# Fitting a nanobody to UPF0235 protein GH146_00215

The site on UPF0235 protein GH146_00215 posed a mixed chemical problem: hydrophobic side chains from helices and strands lay beside charged residues and loop backbone. A binder had to cover the greasy surface while leaving the polar groups with partners or water.

Target sequence: MRLQETAQGVVLDVYVKPNSKEFRLELDEGELVVLCREAPVKGKVNKELLKKFSRLFGRKVELVSGFTSRQKKFLISDIEVDEVNRILASASNTR

Starting nanobody (VHH): QVQLQESGGGLVQAGGSLRLSCAASERTSRFGAMGWFRQGPGKEREFAAAIRMSDGSTYYADSVKGRFTISRDNDKNTVYLQMNSLKPDDTAVYYCAAPVLFAYGSHSNPRVYPYWGQGTQVTVSS

A model of the two together, with the target as the first chain:
């Protein structure tokens, strides 16, 4: 499940590629793939993702699963699925 | 830009069949799903069918279940809606739509779809 609406907000599933040249969002087979600049050590990838997603969605973002895994789930607080899809559509159209 | 283009609409007698097509300007695998909505005269846009692109799972409104079949051809970046046993109440403009990411509990809500086609008219006569 890629997006799940909850009482607190929306849970977003991502697959992470660390050690990338730039931070970038990609869509592959209906999956959100996130290229992160940080190495996958000492929680650096998680910190990068939390910072970037908070800025992208304008909401509080928490990592809720996958702390040590490339497959991660984030809770984006106080947002609805339609707004998440609109923001992602706008971000993917920048190319 | 993402562009969706419907085709295959027309006039058909009750009991007849039509097949709608939706061609996407990008690979359909980049979307979490693709779906069909319809808007009848004086009505709000309502969900008809969706297909999840990751595993091919299909979802139908109760009003069309058993009569409509959604399918895809990823090589042609196209999704189809086969409509059988058509009724006058099926008269509507049919819209193709796609989300960025699939949301199972919300897939019937048109608000969660940022991408829409222009629509194709289906008219079912008595």
């Amino acid at each position: 499940m890629r997006l799940q609406e909850t009482a607190q907000g929306v849970v977003l599933d991502v697959y992470v590629k660390p050690n990338s040249k730039e931070f970038r969002l990609e869509l592959d087979e209906g999956e959100l793939v996130v290229l992160c600049r940080e190495a996958p050590v000492k929680g650096k990838v998680n910190k990068e993702l939390l910072k970037k997603f908070s800025r992208l969605f304008g909401r509080k973002v928490e990592l809720v699963s996958g702390f040590t895994s490339r497959q991660k789930k984030f809770l984006i607080s106080d947002i609805e699925v339609d707004e998440v899809n609109r923001i992602l559509a706008s971000a993917s159209n920048t190319r | 830009q993402v562009q969706l283009q419907e085709s295959g609409g027309g006039l058909v007698q009750a009991g007849g069949s039509l097949r709608l097509s939706c061609a996407a300007s990008e690979r359909t695998s980049r979307f979490g799903a693709m779906g069909w909505f319809r808007q009848g005269p004086g009505k709000e846009r309502e969900f008809a069918a969706a297909i999840r692109m990751s595993d091919g799972s299909t979802y139908y409104a109760d009003s069309v279940k058993g009569r409509f079949t959604i399918s895809r051809d990823n090589d042609k970046n196209t999704v189809y809606l086969q409509m059988n046993s058509l009724k006058p109440d099926d008269t509507a403009v049919y819209y193709c739509a796609a989300p960025v990411l699939f949301a199972y509990g919300s897939h019937s809500n048109p608000r969660v779809y940022p991408y829409w086609g222009q629509g194709t008219q289906v008219t079912v006569s008595s």

All structures and binding outcomes here were computed, with no affinity measurements behind them. Numbering runs sequentially along each chain, without an antibody scheme. Each round altered the parent, the best design up to that point, and every substitution was in the nanobody, mostly in its binding loops CDR1, CDR2 and CDR3.

## Round 1: p.Ser29Asn

Ser29 in CDR1 hydrogen-bonded backbone to backbone with target Glu29 and Gly30. With asparagine, the design scored level with the parent, which was retained. The bonds survived, probably because they needed no particular side chain, and added contact with target Glu29 brought no evident benefit.

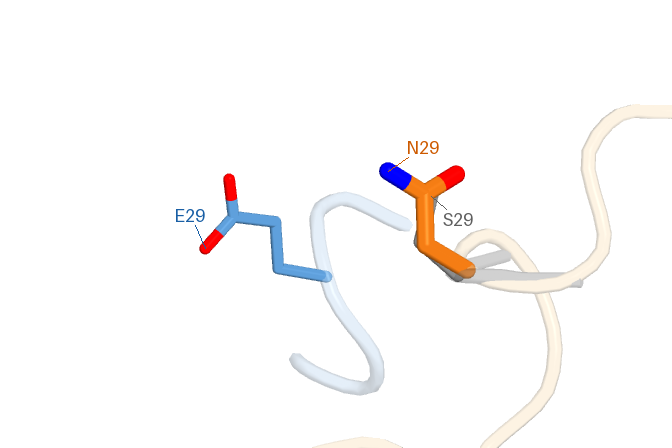
The p.Ser29Asn substitution beside target Glu29, with the old side chain gray, the new one orange and target residues blue. The close-ups each come from a single predicted structure, whose polar contacts are dashed; some don't hold up in repeat predictions, and the text doesn't count them.

## Round 2: p.Arg52Thr

Arg52 in CDR2 lay close to target Arg2, another positive charge. The predicted effect of threonine was positive, and this variant became the parent. Thr52 made no lasting target contact, so the gain likely came from relieving repulsion.

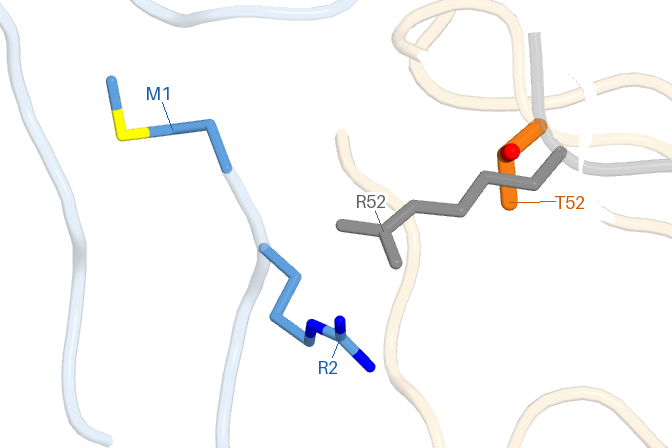
The p.Arg52Thr substitution with target Met1 and Arg2.

## Round 3: p.Gly32Asn

Gly32 in CDR1 only grazed target Gly30. Asparagine was computed to be unfavorable and was dropped. It hydrogen-bonded to the backbone of target Met1 and rested against Gly30, but nanobody Leu101 lost contact with target Leu32. The polar gain may have cost more valuable hydrophobic packing.

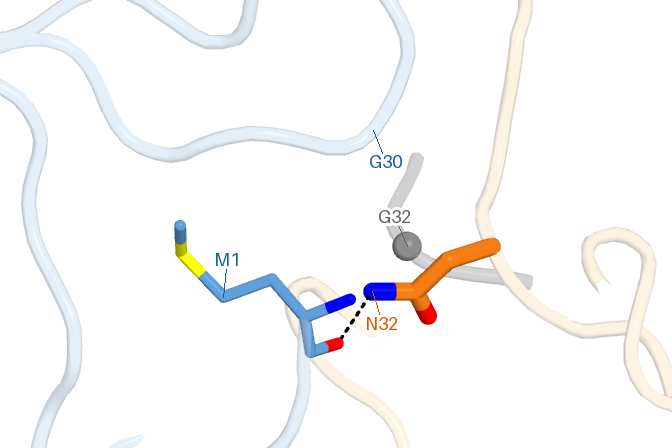
The p.Gly32Asn substitution with target Met1 and Gly30.

## Round 4: p.Ala103Leu

Ala103 in CDR3 sat against Val81 in a target helix. The leucine variant scored far below the parent. No reliable complex was predicted, suggesting that a space suited to a methyl group could not take a larger, branched chain.

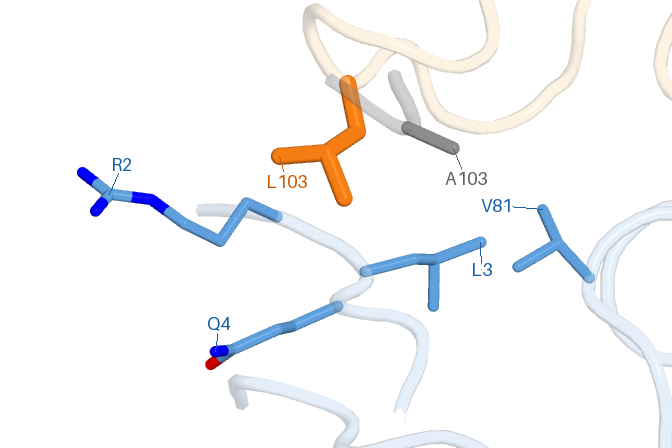
The p.Ala103Leu substitution with target Arg2, Leu3, Gln4 and Val81.

## Round 5: p.Ser29Thr/p.Pro99Thr/p.Leu101Val

Ser29 held the target's Glu29–Gly30 backbone, and Pro99 in CDR3 brushed target Asn85. Leu101 nestled against target Leu3, Leu32 and Leu88, with a backbone hydrogen bond to Asn85. By the model, the variant was much less likely to bind. Its placement was uncertain; shortening Leu101 or losing proline's rigidity could have contributed, but neither was isolated.

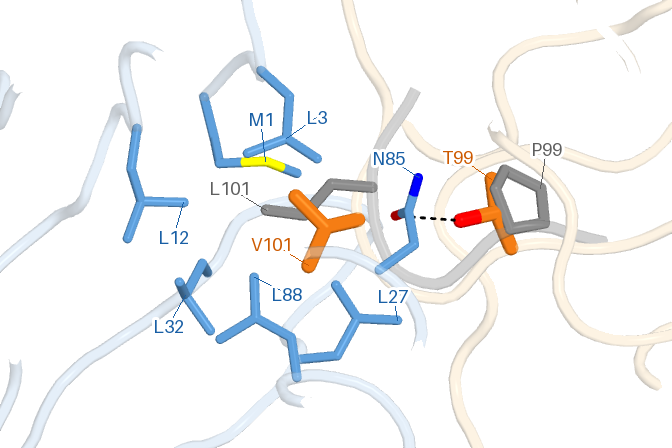
The p.Leu101Val and p.Pro99Thr substitutions with target Leu3, Leu32, Asn85, Leu88 and neighbors.

## Round 6: p.Glu26Gly

Glu26 in CDR1 had no persistent target contact. The predicted effect of glycine was negative. Gly26 also stayed clear of the target, but Ser29 lost its backbone bond to target Gly30, while Val100 gained contact with target Asn85 and Leu101 with Gly30. Glycine's flexibility may have unsettled CDR1.

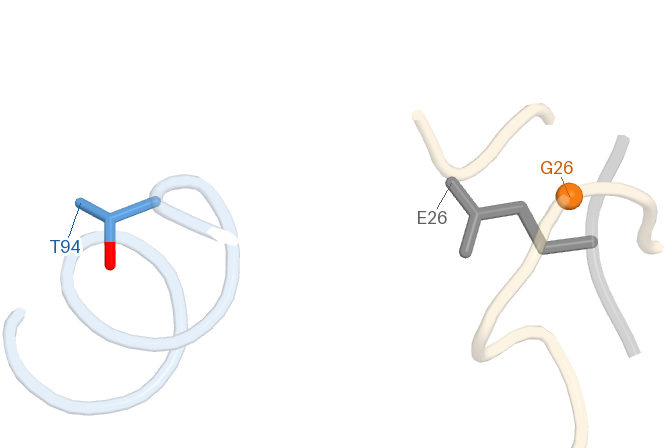
The p.Glu26Gly substitution with target Thr94.

## Round 7: p.Met53Phe/p.Ala103Phe/p.Tyr115His

Met53 in CDR2 skimmed target Glu29, while in CDR3 Ala103 met target Val81 and Tyr115 lay against Ala89. The combination was computed to be highly unfavorable, with no dependable binding geometry. Crowding at position 103 would fit round 4, although the other substitutions could also have mattered.

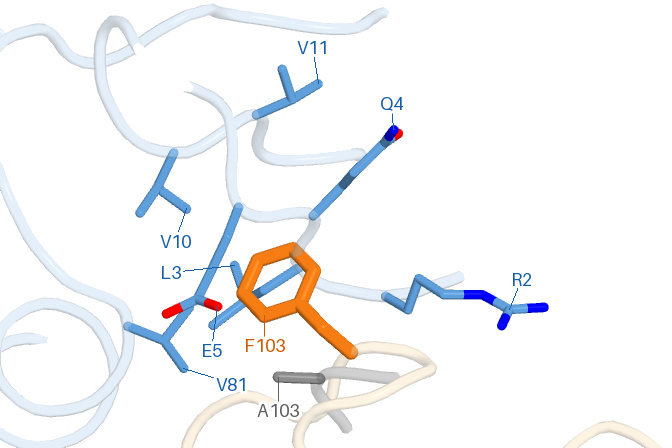
The p.Ala103Phe substitution, laid onto the parent's pose, near target Leu3, Glu5 and Val81.

## Round 8: p.Leu101Pro

Leu101 contacted the target's leucine cluster and bonded through its backbone to Asn85. Proline scored far below the parent, and the model could not settle on a complex. Proline has less reach, lacks a backbone NH and constrains the loop, any of which could have disrupted this anchor.

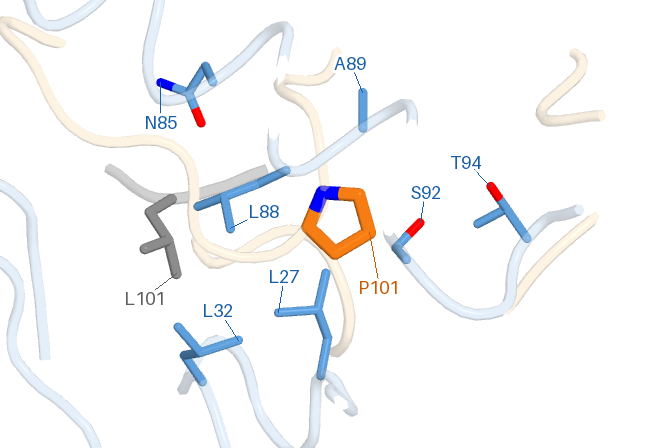
The p.Leu101Pro substitution, laid onto the parent's pose, near target Leu27, Leu32, Asn85 and Leu88.

## Round 9: p.Ala103Met

Methionine replaced the alanine facing target Val81. The predicted effect was strongly negative, and no trustworthy pose emerged. Since flexible methionine fared like branched leucine, size seemed the likelier obstacle than shape.

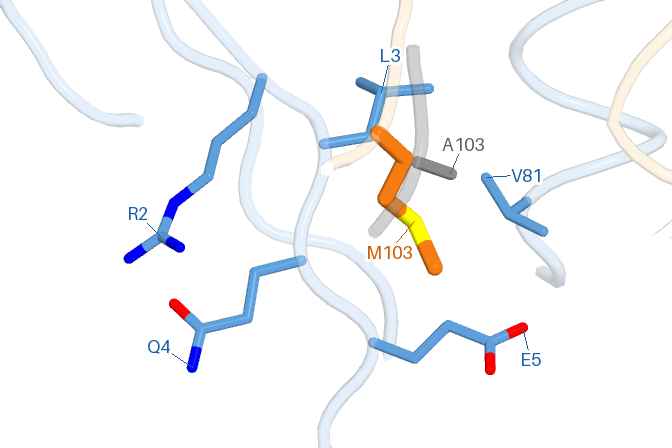
The p.Ala103Met substitution with target Arg2, Leu3, Gln4, Glu5 and Val81.

## Round 10: p.Gly32Tyr/p.Leu101Phe/p.Tyr115Gly

Gly32 lay lightly against target Gly30, Leu101 among the target leucines, and Tyr115 on target Ala89. This variant was far less likely to bind, by the model, and had no credible docked arrangement. The new rings may have crowded the interface while glycine removed packing, but their effects could not be separated.

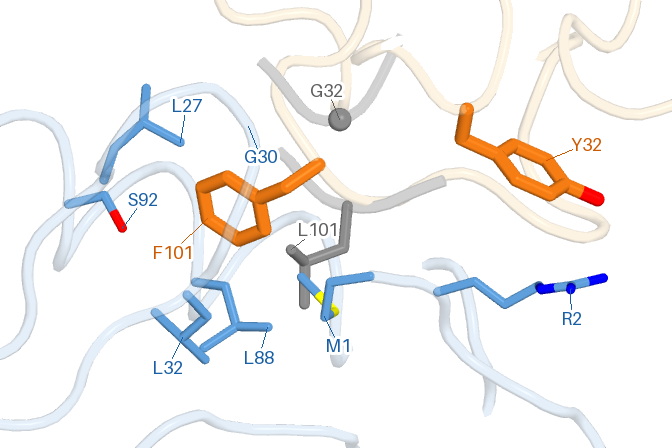
The p.Leu101Phe and p.Gly32Tyr substitutions with target Met1, Gly30, Leu32, Leu88 and neighbors.

## Round 11: p.Val100Ala

Val100 in CDR3 pressed against target Leu27, Leu88 and Ala89, and its backbone bonded to Asn85. Alanine was computed to be strongly unfavorable. The pose became unreliable, plausibly because the smaller side chain left this hydrophobic patch underfilled.

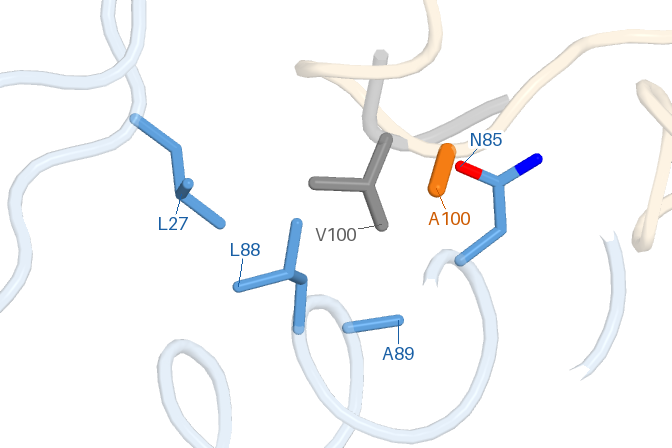
The p.Val100Ala substitution with target Leu27, Asn85, Leu88 and Ala89.

## Round 12: p.Phe31Val/p.Val112Phe/p.Tyr115Trp

Phe31 in CDR1 grazed target Gly30, and Tyr115 covered target Ala89. Val112 in CDR3 contacted target Val81 and Asp82, with a backbone bond to Asn85. The variant scored far below the parent.

Val31 touched the target only faintly, Trp115 also reached target Leu27, and Phe112 lay on target Val81 and Asn85 without the backbone bond. Ala103 left target Val81, and Ser29 lost its backbone bonds while Arg30 gained one to target Glu29. Together, the substitutions apparently shifted both loops.

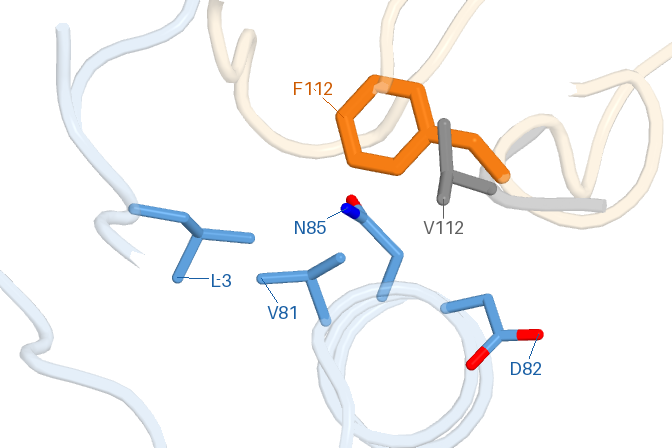
The p.Val112Phe substitution with target Leu3, Val81, Asp82 and Asn85.

## Round 13: p.Ser54Asp/p.Tyr104Leu/p.Ser106Ala

All these positions made only glancing contacts: Ser54 in CDR2 with target Glu29 and Glu31, and in CDR3, Tyr104 with target Leu3 and Ser106 with target Glu5 and Val81. The variant scored above the parent and replaced it.

Asp54 formed a salt bridge with target Arg2 and a hydrogen bond to the Met1 backbone. Thr52 now met target Arg2 and Ala103 met target Leu3, while Leu104 and Ala106 remained peripheral. Charge pairing was a plausible explanation, though Asp54 was never tested alone.

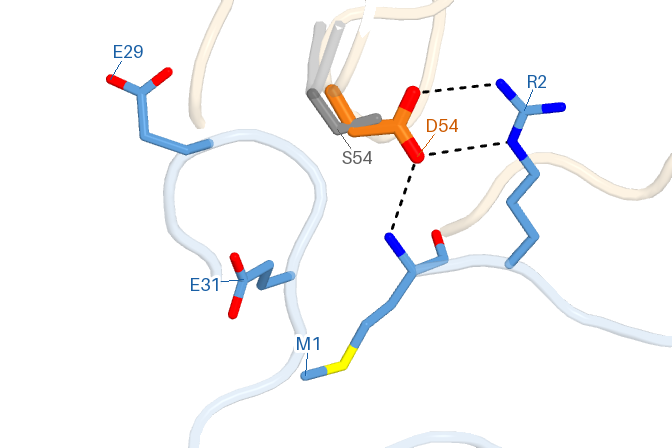
The p.Ser54Asp substitution with target Met1, Arg2, Glu29 and Glu31.

## Round 14: p.Leu101Trp/p.Phe102Thr/p.Val112Leu

Leu101 occupied the leucine cluster, and Val112 lay on target Val81 and Asp82; both bonded to Asn85. Phe102 leaned on target Arg2 and paired its backbone with Leu3. The predicted effect was sharply negative, leaving no well-defined complex. Several central CDR3 contacts had changed at once, so no single cause could be assigned.

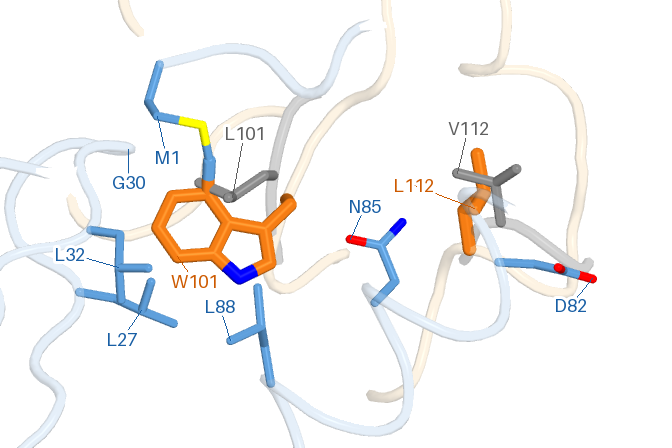
The p.Leu101Trp and p.Val112Leu substitutions with target Leu32, Asp82, Asn85, Leu88 and neighbors.

## Round 15: p.Tyr115Pro

Tyr115 rested on target Ala89. By the model, proline made the design much less likely to bind, and its position on the target was unresolved. Lost ring contact, a distorted CDR3 base, or both could explain this.

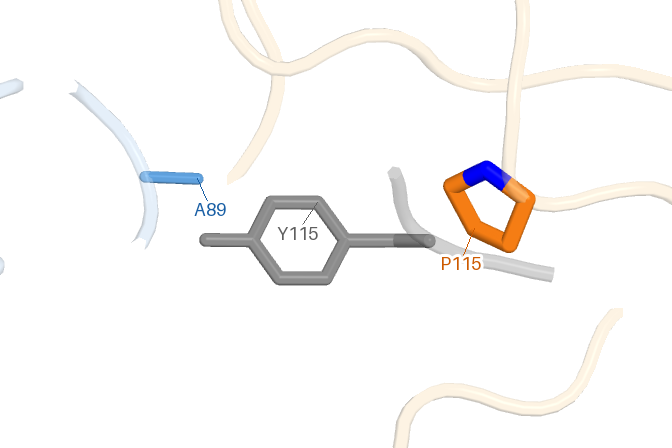
The p.Tyr115Pro substitution with target Ala89.

## Round 16: p.Arg30Gly

Arg30 in CDR1 sat near the like-charged target Arg95. Glycine was computed to be roughly neutral, so the parent stayed. Gly30 merely brushed target Leu27, and unlike in round 2, removing an apparent repulsion did not help. The contacts did not reveal why.

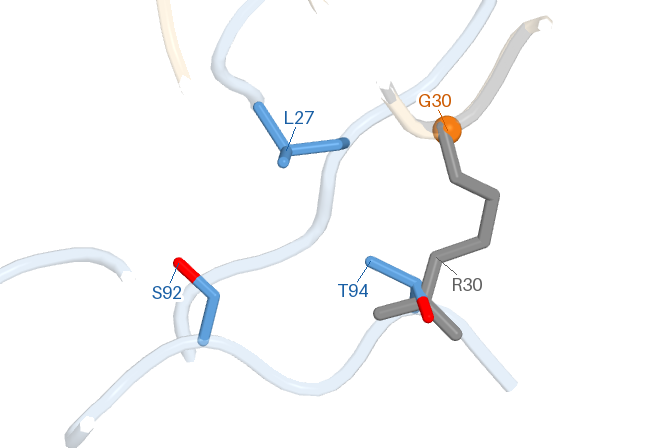
The p.Arg30Gly substitution with target Leu27, Ser92 and Thr94.

## Round 17: p.Gly32Asn

Gly32 still just grazed target Gly30, in a parent now carrying the round 13 substitutions. Asparagine was computed to be strongly favorable and was carried forward.

Asn32 hydrogen-bonded to the backbones of target Met1 and Gly30. Nanobody Arg30 contacted target Glu29 and paired its backbone with Gly30, while Ser29 lost its backbone pairing and Asp54 its bond to Met1. Leu101 gained target Met1 and, unlike in round 3, kept Leu32. The changed background apparently let asparagine add polar contacts without that packing penalty.

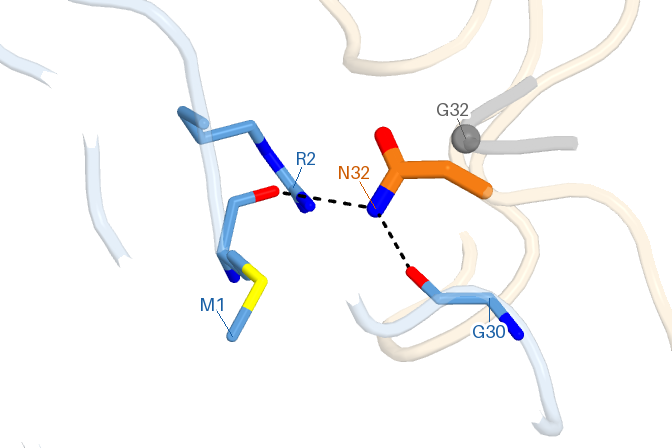
The p.Gly32Asn substitution with target Met1, Arg2 and Gly30.

## Round 18: p.Thr52Val/p.Phe102Tyr/p.Val112Leu

Thr52 hydrogen-bonded to target Arg2, and Phe102 lay against the same arginine. Val112 contacted target Asp82 and bonded to Asn85. The variant scored far below the parent.

Val52, lacking a hydroxyl, scarcely reached Arg2. Tyr102 kept its backbone bond to target Leu3 but left Arg2, Leu112 lost its Asn85 bond, and Leu101 lost target Met1. These chemically modest substitutions seemed to loosen the interface collectively.

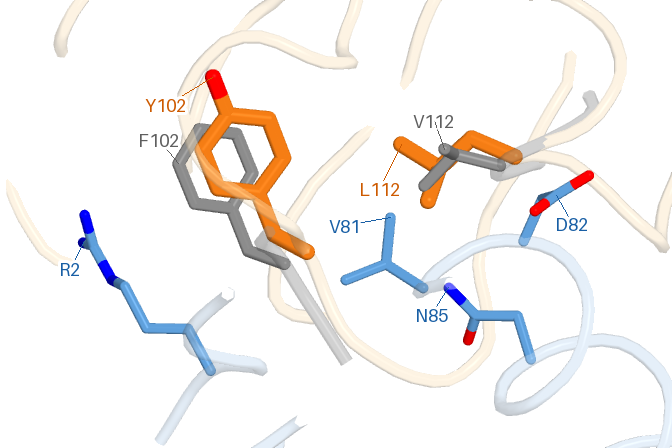
The p.Val112Leu and p.Phe102Tyr substitutions with target Arg2, Val81, Asp82 and Asn85.

## The resulting design

The best design came from round 17 and carried p.Gly32Asn/p.Arg52Thr/p.Ser54Asp/p.Tyr104Leu/p.Ser106Ala. It scored far above the starting nanobody, with a confidently predicted interface.

Final sequence: QVQLQESGGGLVQAGGSLRLSCAASERTSRFNAMGWFRQGPGKEREFAAAITMDDGSTYYADSVKGRFTISRDNDKNTVYLQMNSLKPDDTAVYYCAAPVLFALGAHSNPRVYPYWGQGTQVTVSS

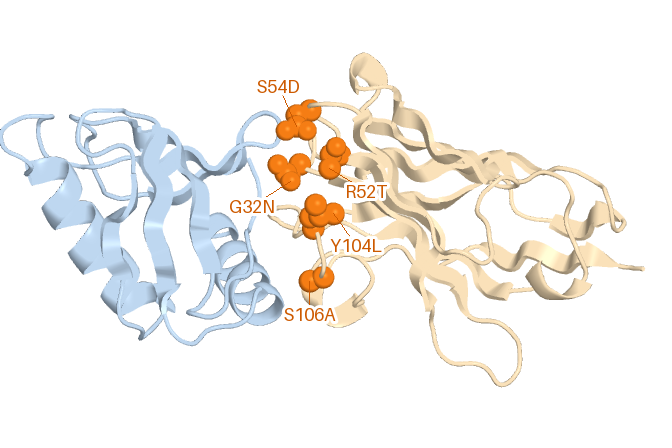
The whole final complex, with the target pale blue, the nanobody pale orange and side chains differing from the start as orange spheres.

## What this target wants from a binder

The predictions favored a closely fitted hydrophobic CDR3: Val100 against target Leu27, Leu88 and Ala89, Leu101 against target Met1, Leu3 and Leu32, and a small Ala103 against target Val81. Backbone bonds ran from Val100, Leu101 and Val112 to target Asn85, and from Phe102 to target Leu3. Pro114 and Tyr115 covered target Ala89, and Arg111 paired with target Asp82.

Around target Arg2, the predictions favored polar and acidic partners, with Thr52 hydrogen-bonding and Asp54 and Asp55 forming salt bridges. Asn32 suited the nearby target backbone, but only once the round 13 substitutions were present.

They disfavored arginine at nanobody position 52, bulk at 103, alanine at 100, glycine at 26 and proline at 101 or 115. Changes at 102 and 112 also fared poorly, though only in combinations.